A valine on a β-strand of the target, the pyrroloquinoline quinone biosynthesis peptide chaperone PqqD from Pseudonocardiaceae, meets an 86-residue minibinder in two ways: its backbone pairs with a binder strand, and its side chain lies against a binder helix. All structures here are computed, and every binding outcome is inferred from them rather than measured.

Target sequence: MSSDPGATRPAPPALPDTARPRLGPHLRLRFDRSRGKHVLLGPESVIVLNGTGADVVGLCDGSTTVAGIVDELRTRYQRPVDDEVRDFLARMAARRHVVVEPVTVEPVTVEEVR

Starting binder: GYLLIDVELDFKGVTYTIRMFVSEEEFNIILDFLMENVDKFDGATVTIPKEGLAEEYLKKKENGEPMDRPPDMTAEEFIEFVKSLN

That valine is Val48. The binder's third strand runs alongside target residues Glu44 to Val48, while its first helix covers target Arg35, Lys37 and Val48 to Asn50. Acidic residues on its first strand face target Arg9, Arg91 and Arg95. Each mutant is compared with the parent sequence, meaning the best design so far.

## Position 35, leucine

Q: What happens when the binder's first helix carries Met35 to Leu?

A: The mutant is predicted to bind better and becomes the parent sequence. Methionine rests against target Arg35, Lys37, Val39 and Val48, whereas leucine confines its packing to Arg35 and Val48. The shorter, branched side chain may fit this spot more neatly despite reaching less of the target.

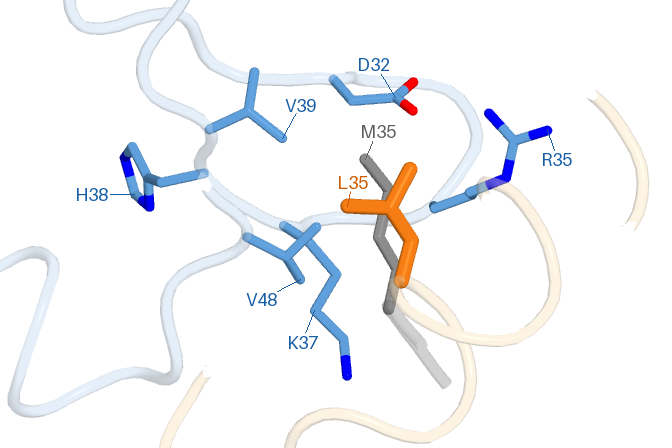
Binder Met35 to Leu near target Arg35, Lys37, Val39 and Val48, with the old side chain gray, the new one orange and target residues blue. In every panel, a dashed line is a polar contact in that particular model; the text counts only contacts that most of the models share.

## Position 14, lysine

Q: How does Val14 to Lys, in the binder's second strand, fare?

A: It scores about level with the parent sequence, which is retained. Valine lies against target Thr8, while lysine finds no lasting partner, suggesting that this contact contributes little.

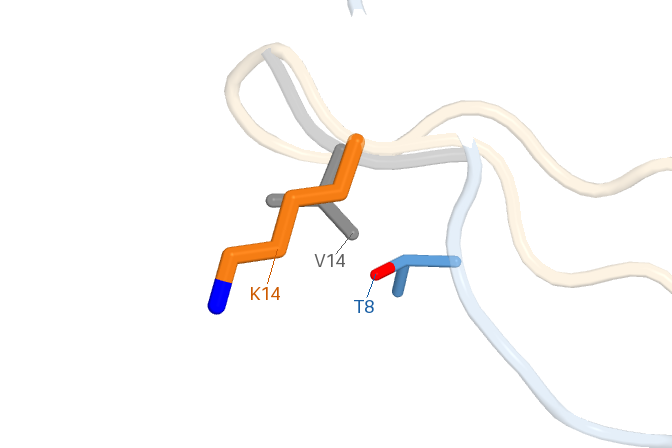
Binder Val14 to Lys beside target Thr8.

## Position 10, glutamate

Q: What does Asp10 to Glu do in the binder's first strand?

A: Predicted binding is far worse, so aspartate stays. Either acid forms salt bridges with target Arg91 and Arg95, but the mutant loses the hydrogen bond from binder Thr15 to Arg95. Glutamate's extra length may shift that arginine, preserving the charge pairing while spoiling the surrounding geometry.

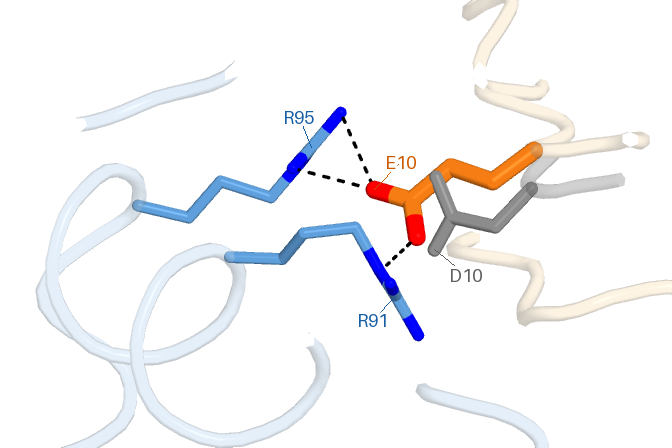
Binder Asp10 to Glu with target Arg91 and Arg95.

## Position 47, glutamate

Q: Where does Thr47 to Glu, in the binder's third strand, place the design?

A: It scores far below the parent sequence and is dropped. Both side chains only graze target Glu44 and Ser45, so the contacts do not explain the loss. Repulsion from Glu44 is one possibility, as is giving up threonine's preference for strands.

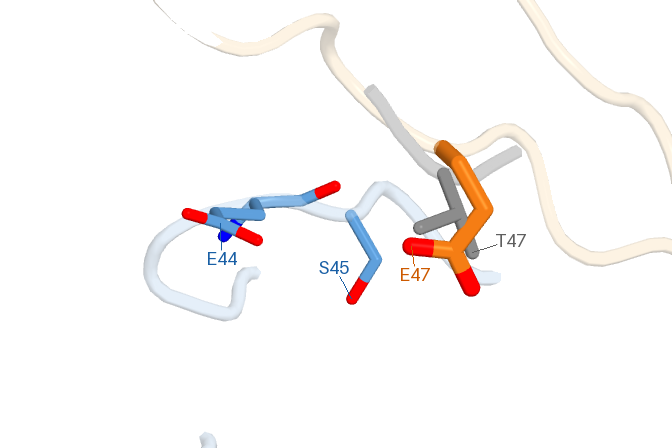
Binder Thr47 to Glu near target Glu44 and Ser45.

## Position 31, isoleucine

Q: What follows from Leu31 to Ile in the binder's first helix?

A: Predicted binding is essentially unchanged, and leucine is kept. Both isomers sit against target Val46, which seems to accept either hydrophobic shape.

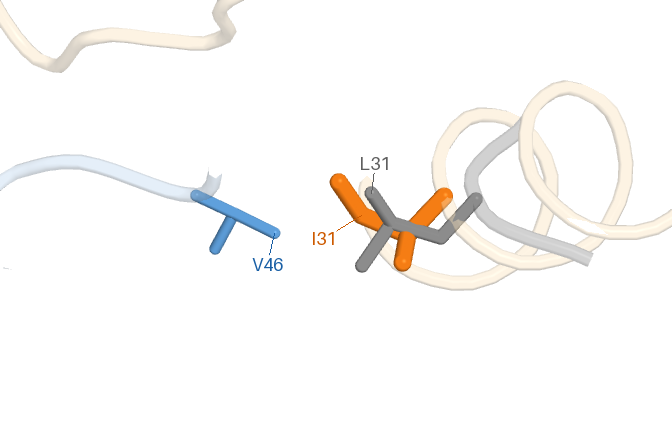
Binder Leu31 to Ile beside target Val46.

## Position 45, isoleucine

Q: How does Thr45 to Ile, in the binder's third strand, compare?

A: This mutant is predicted to bind far worse and is set aside. Isoleucine keeps threonine's contact with target Ile47 and also reaches Arg95 and His97, while binder Thr15 loses its hydrogen bond to Arg95. The added nonpolar bulk may disturb the polar network around that arginine.

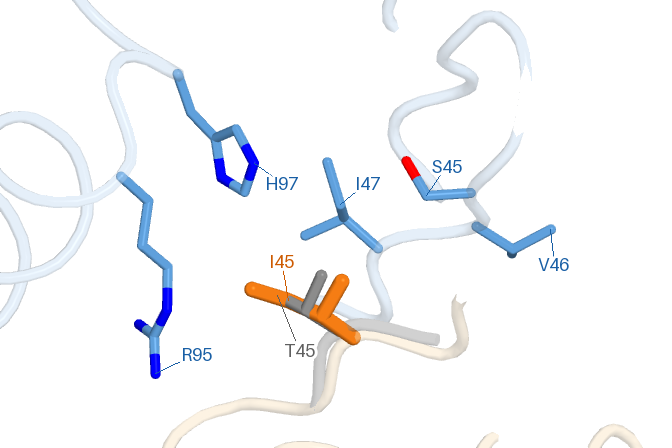
Binder Thr45 to Ile with target Ile47, Arg95 and His97.

## Position 38, proline

Q: What is the effect of Val38 to Pro in the binder's first helix?

A: The design scores far below the parent sequence, so valine remains. Valine nestles among target Lys37, Val48, Leu49 and Asn50, but proline merely brushes Asn50. Binder Leu34 gains contact with Val48 without making up the difference. Proline lacks a backbone amide hydrogen and may also distort the helix.

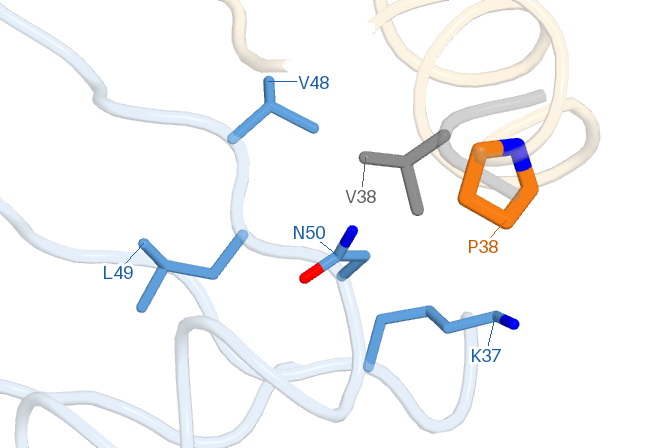
Binder Val38 to Pro with target Lys37, Val48, Leu49 and Asn50.

## Position 38, arginine

Q: What about Val38 to Arg at the same binder position?

A: It is predicted to bind far worse and is discarded. Arginine touches target Lys37, Leu49 and Asn50, but gives up Val48 and brings a positive charge close to Lys37. Those costs apparently outweigh the gains nearby, where binder Leu34 and Phe41 meet Val48 and binder Asp39 hydrogen-bonds to the backbone of target Gly51.

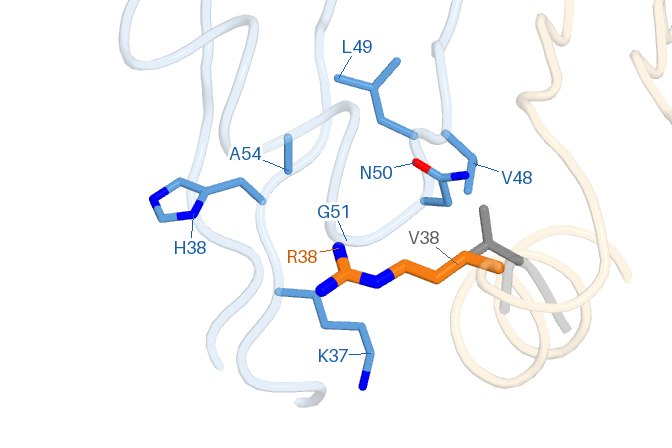
Binder Val38 to Arg with target Lys37 and Val48 through Gly51.

## Position 35, phenylalanine

Q: How does the binder respond to Leu35 to Phe in its first helix?

A: The mutant scores below the parent sequence, which keeps leucine. Phenylalanine adds packing against target Lys37 and Val39 to that against Arg35 and Val48, while binder Asp32 no longer rests on Arg35. Methionine has the same wider reach and also trails leucine, suggesting that a compact side chain fits best.

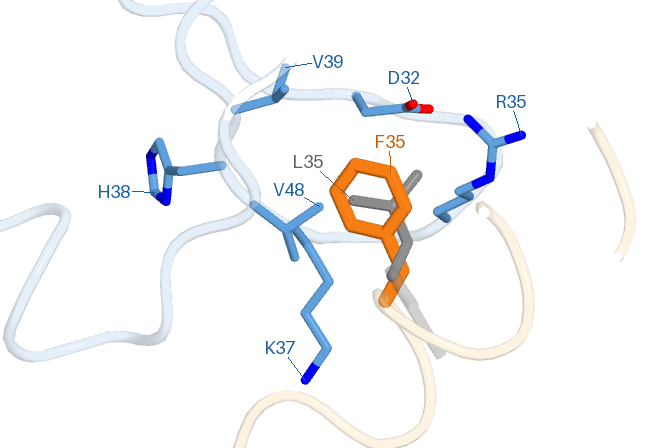
Binder Leu35 to Phe among target Arg35, Lys37, Val39 and Val48.

## Position 17, tyrosine

Q: What comes of Thr17 to Tyr in the binder's second strand?

A: The two designs score about the same, and threonine stays. Threonine's backbone hydrogen-bonds to target Gly6 and Ala7. Tyrosine keeps the Ala7 bond and lays its side chain against Ala7 and Arg9, while binder Glu8 loses its salt bridge to Arg9. Gains and losses may cancel.

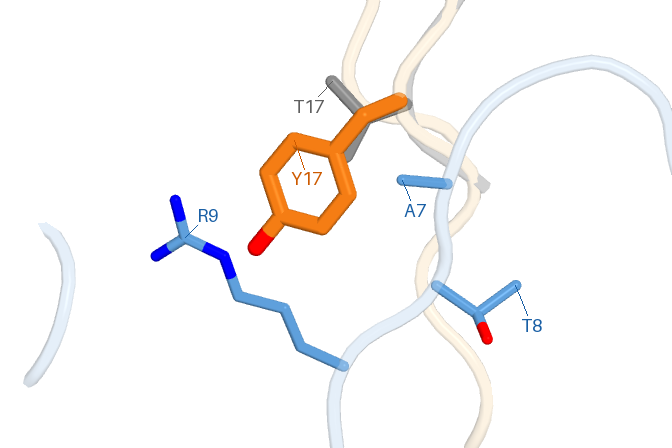
Binder Thr17 to Tyr beside target Ala7, Thr8 and Arg9.

## Position 41, methionine

Q: How does Phe41 to Met, in the loop after the binder's first helix, fare?

A: Predicted binding is better, and the substitution joins Leu35 in the parent sequence. Phenylalanine only skims target Asn50, whereas methionine makes a backbone hydrogen bond with it. Binder Asp39 also gains a hydrogen bond to the backbone of target Gly51. A more flexible side chain may let this region settle against the target.

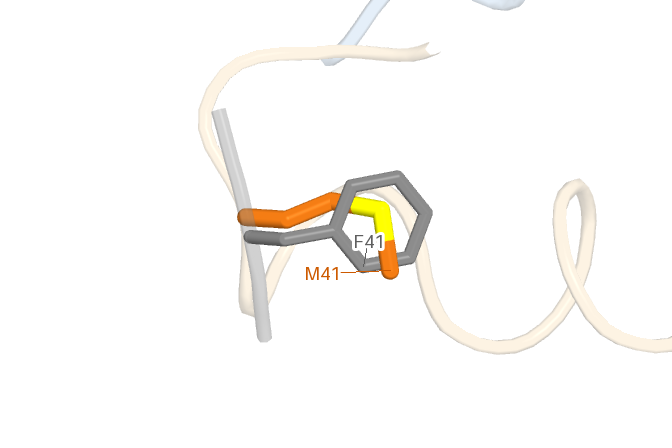
Binder Phe41 to Met, with no target residue near enough to be drawn.

## Position 39, leucine

Q: What happens with Asp39 to Leu in the binder's first helix?

A: It scores far below the parent sequence and is rejected. Leucine's side chain cannot replace aspartate's hydrogen bond to the backbone of target Gly51. That is a plausible cause, but the mutant's placement on the target is too uncertain for its contacts to be read.

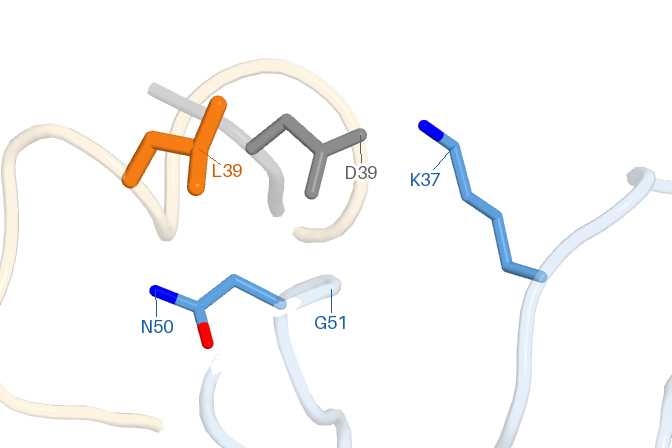
Binder Asp39 to Leu near target Lys37, Asn50 and Gly51.

## Position 38, lysine

Q: With Met41 in place, what does binder Val38 to Lys do?

A: The mutant is predicted to bind worse, so valine is kept. Lysine still touches target Lys37 and Leu49 but lets go of Val48 and Asn50. Binder Leu35 picks up target Val39 and loses a backbone hydrogen bond with Lys37. Proline, arginine and lysine all forfeit Val48, which points to that hydrophobic contact as important.

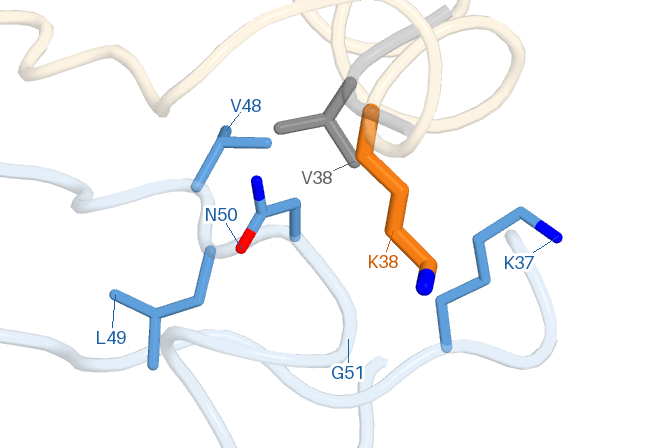
Binder Val38 to Lys with target Lys37 and Val48 through Gly51.

## Position 45, methionine

Q: Where does Thr45 to Met, in the binder's third strand, land?

A: It scores below the parent sequence and is not adopted. Methionine keeps target Ile47 and adds Ser45, so the contacts show no obvious fault. Since isoleucine also loses here, the position seems to favor threonine's small size or its hydroxyl group.

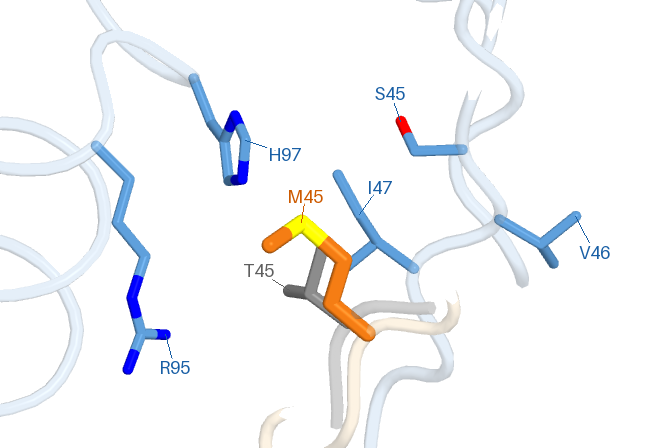
Binder Thr45 to Met with target Ser45, Ile47, Arg95 and His97.

## Position 34, phenylalanine

Q: What is the result of Leu34 to Phe in the binder's first helix?

A: Predicted binding is worse, and leucine remains. Leucine hardly reaches target Val48, while phenylalanine lies against it. That gain does not account for the result, though the ring may crowd its neighbors.

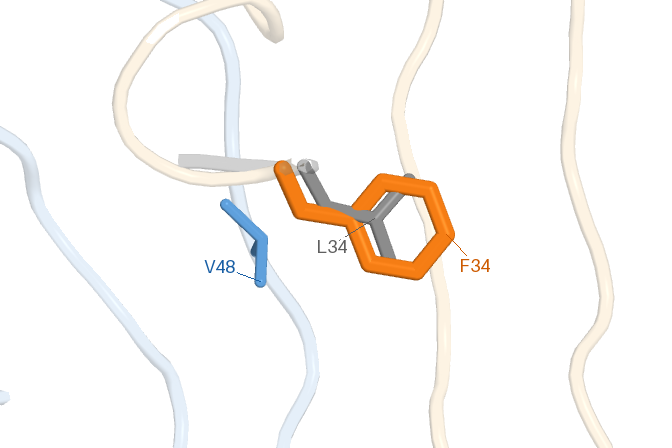
Binder Leu34 to Phe beside target Val48.

## Position 17, serine

Q: How does Thr17 to Ser, in the binder's second strand, compare?

A: It roughly ties with the parent sequence, which stands. In this parent, threonine has only glancing contact with target Pro5, Gly6, Ala7 and Arg9. Serine pairs its backbone with Ala7, and binder Thr15 does likewise with Arg9. Such bonds to the target's N-terminal stretch appear to add little.

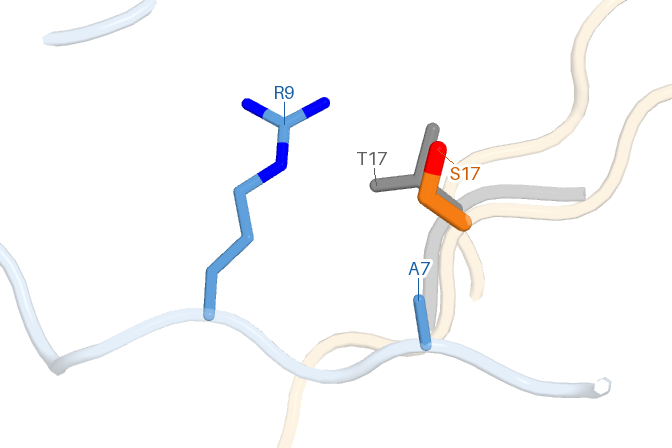
Binder Thr17 to Ser near target Ala7 and Arg9.

## The design and its target

The best design carries Met35 to Leu and Phe41 to Met. It is predicted to bind far better than the starting binder, and its interface is modelled with confidence.

Final sequence: GYLLIDVELDFKGVTYTIRMFVSEEEFNIILDFLLENVDKMDGATVTIPKEGLAEEYLKKKENGEPMDRPPDMTAEEFIEFVKSLN

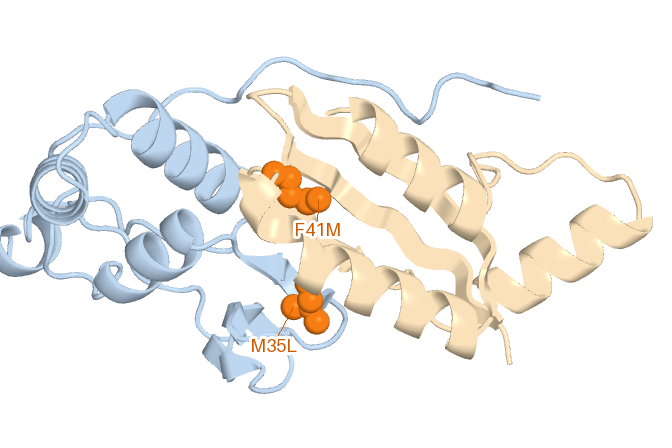
The final complex, with the target pale blue, the binder pale orange and the substituted side chains, Leu35 and Met41, as orange spheres.

The predictions favor a binder that pairs the backbones of its Ala44, Val46 and Ile48 with target Val48, Val46 and Glu44, respectively, and keeps threonine at positions 45 and 47. On the helix, they favor compact hydrophobic side chains, Leu35 and Val38, against target Val48. Binder Asp39 and a flexible Met41 supply hydrogen bonds to target Gly51 and Asn50. A short acid, binder Asp10, suits target Arg91 and Arg95, with binder Glu8 and Thr15 also engaging Arg95.

Binder positions 14, 17 and 31 tolerate the substitutions tried. The predictions disfavor phenylalanine at 34 or 35, proline or positive charge at 38, leucine at 39, larger nonpolar residues at 45, and glutamate at 10 or 47. Overall, they favor side chains that fit closely and preserve nearby hydrogen bonds over ones that simply touch more of the target.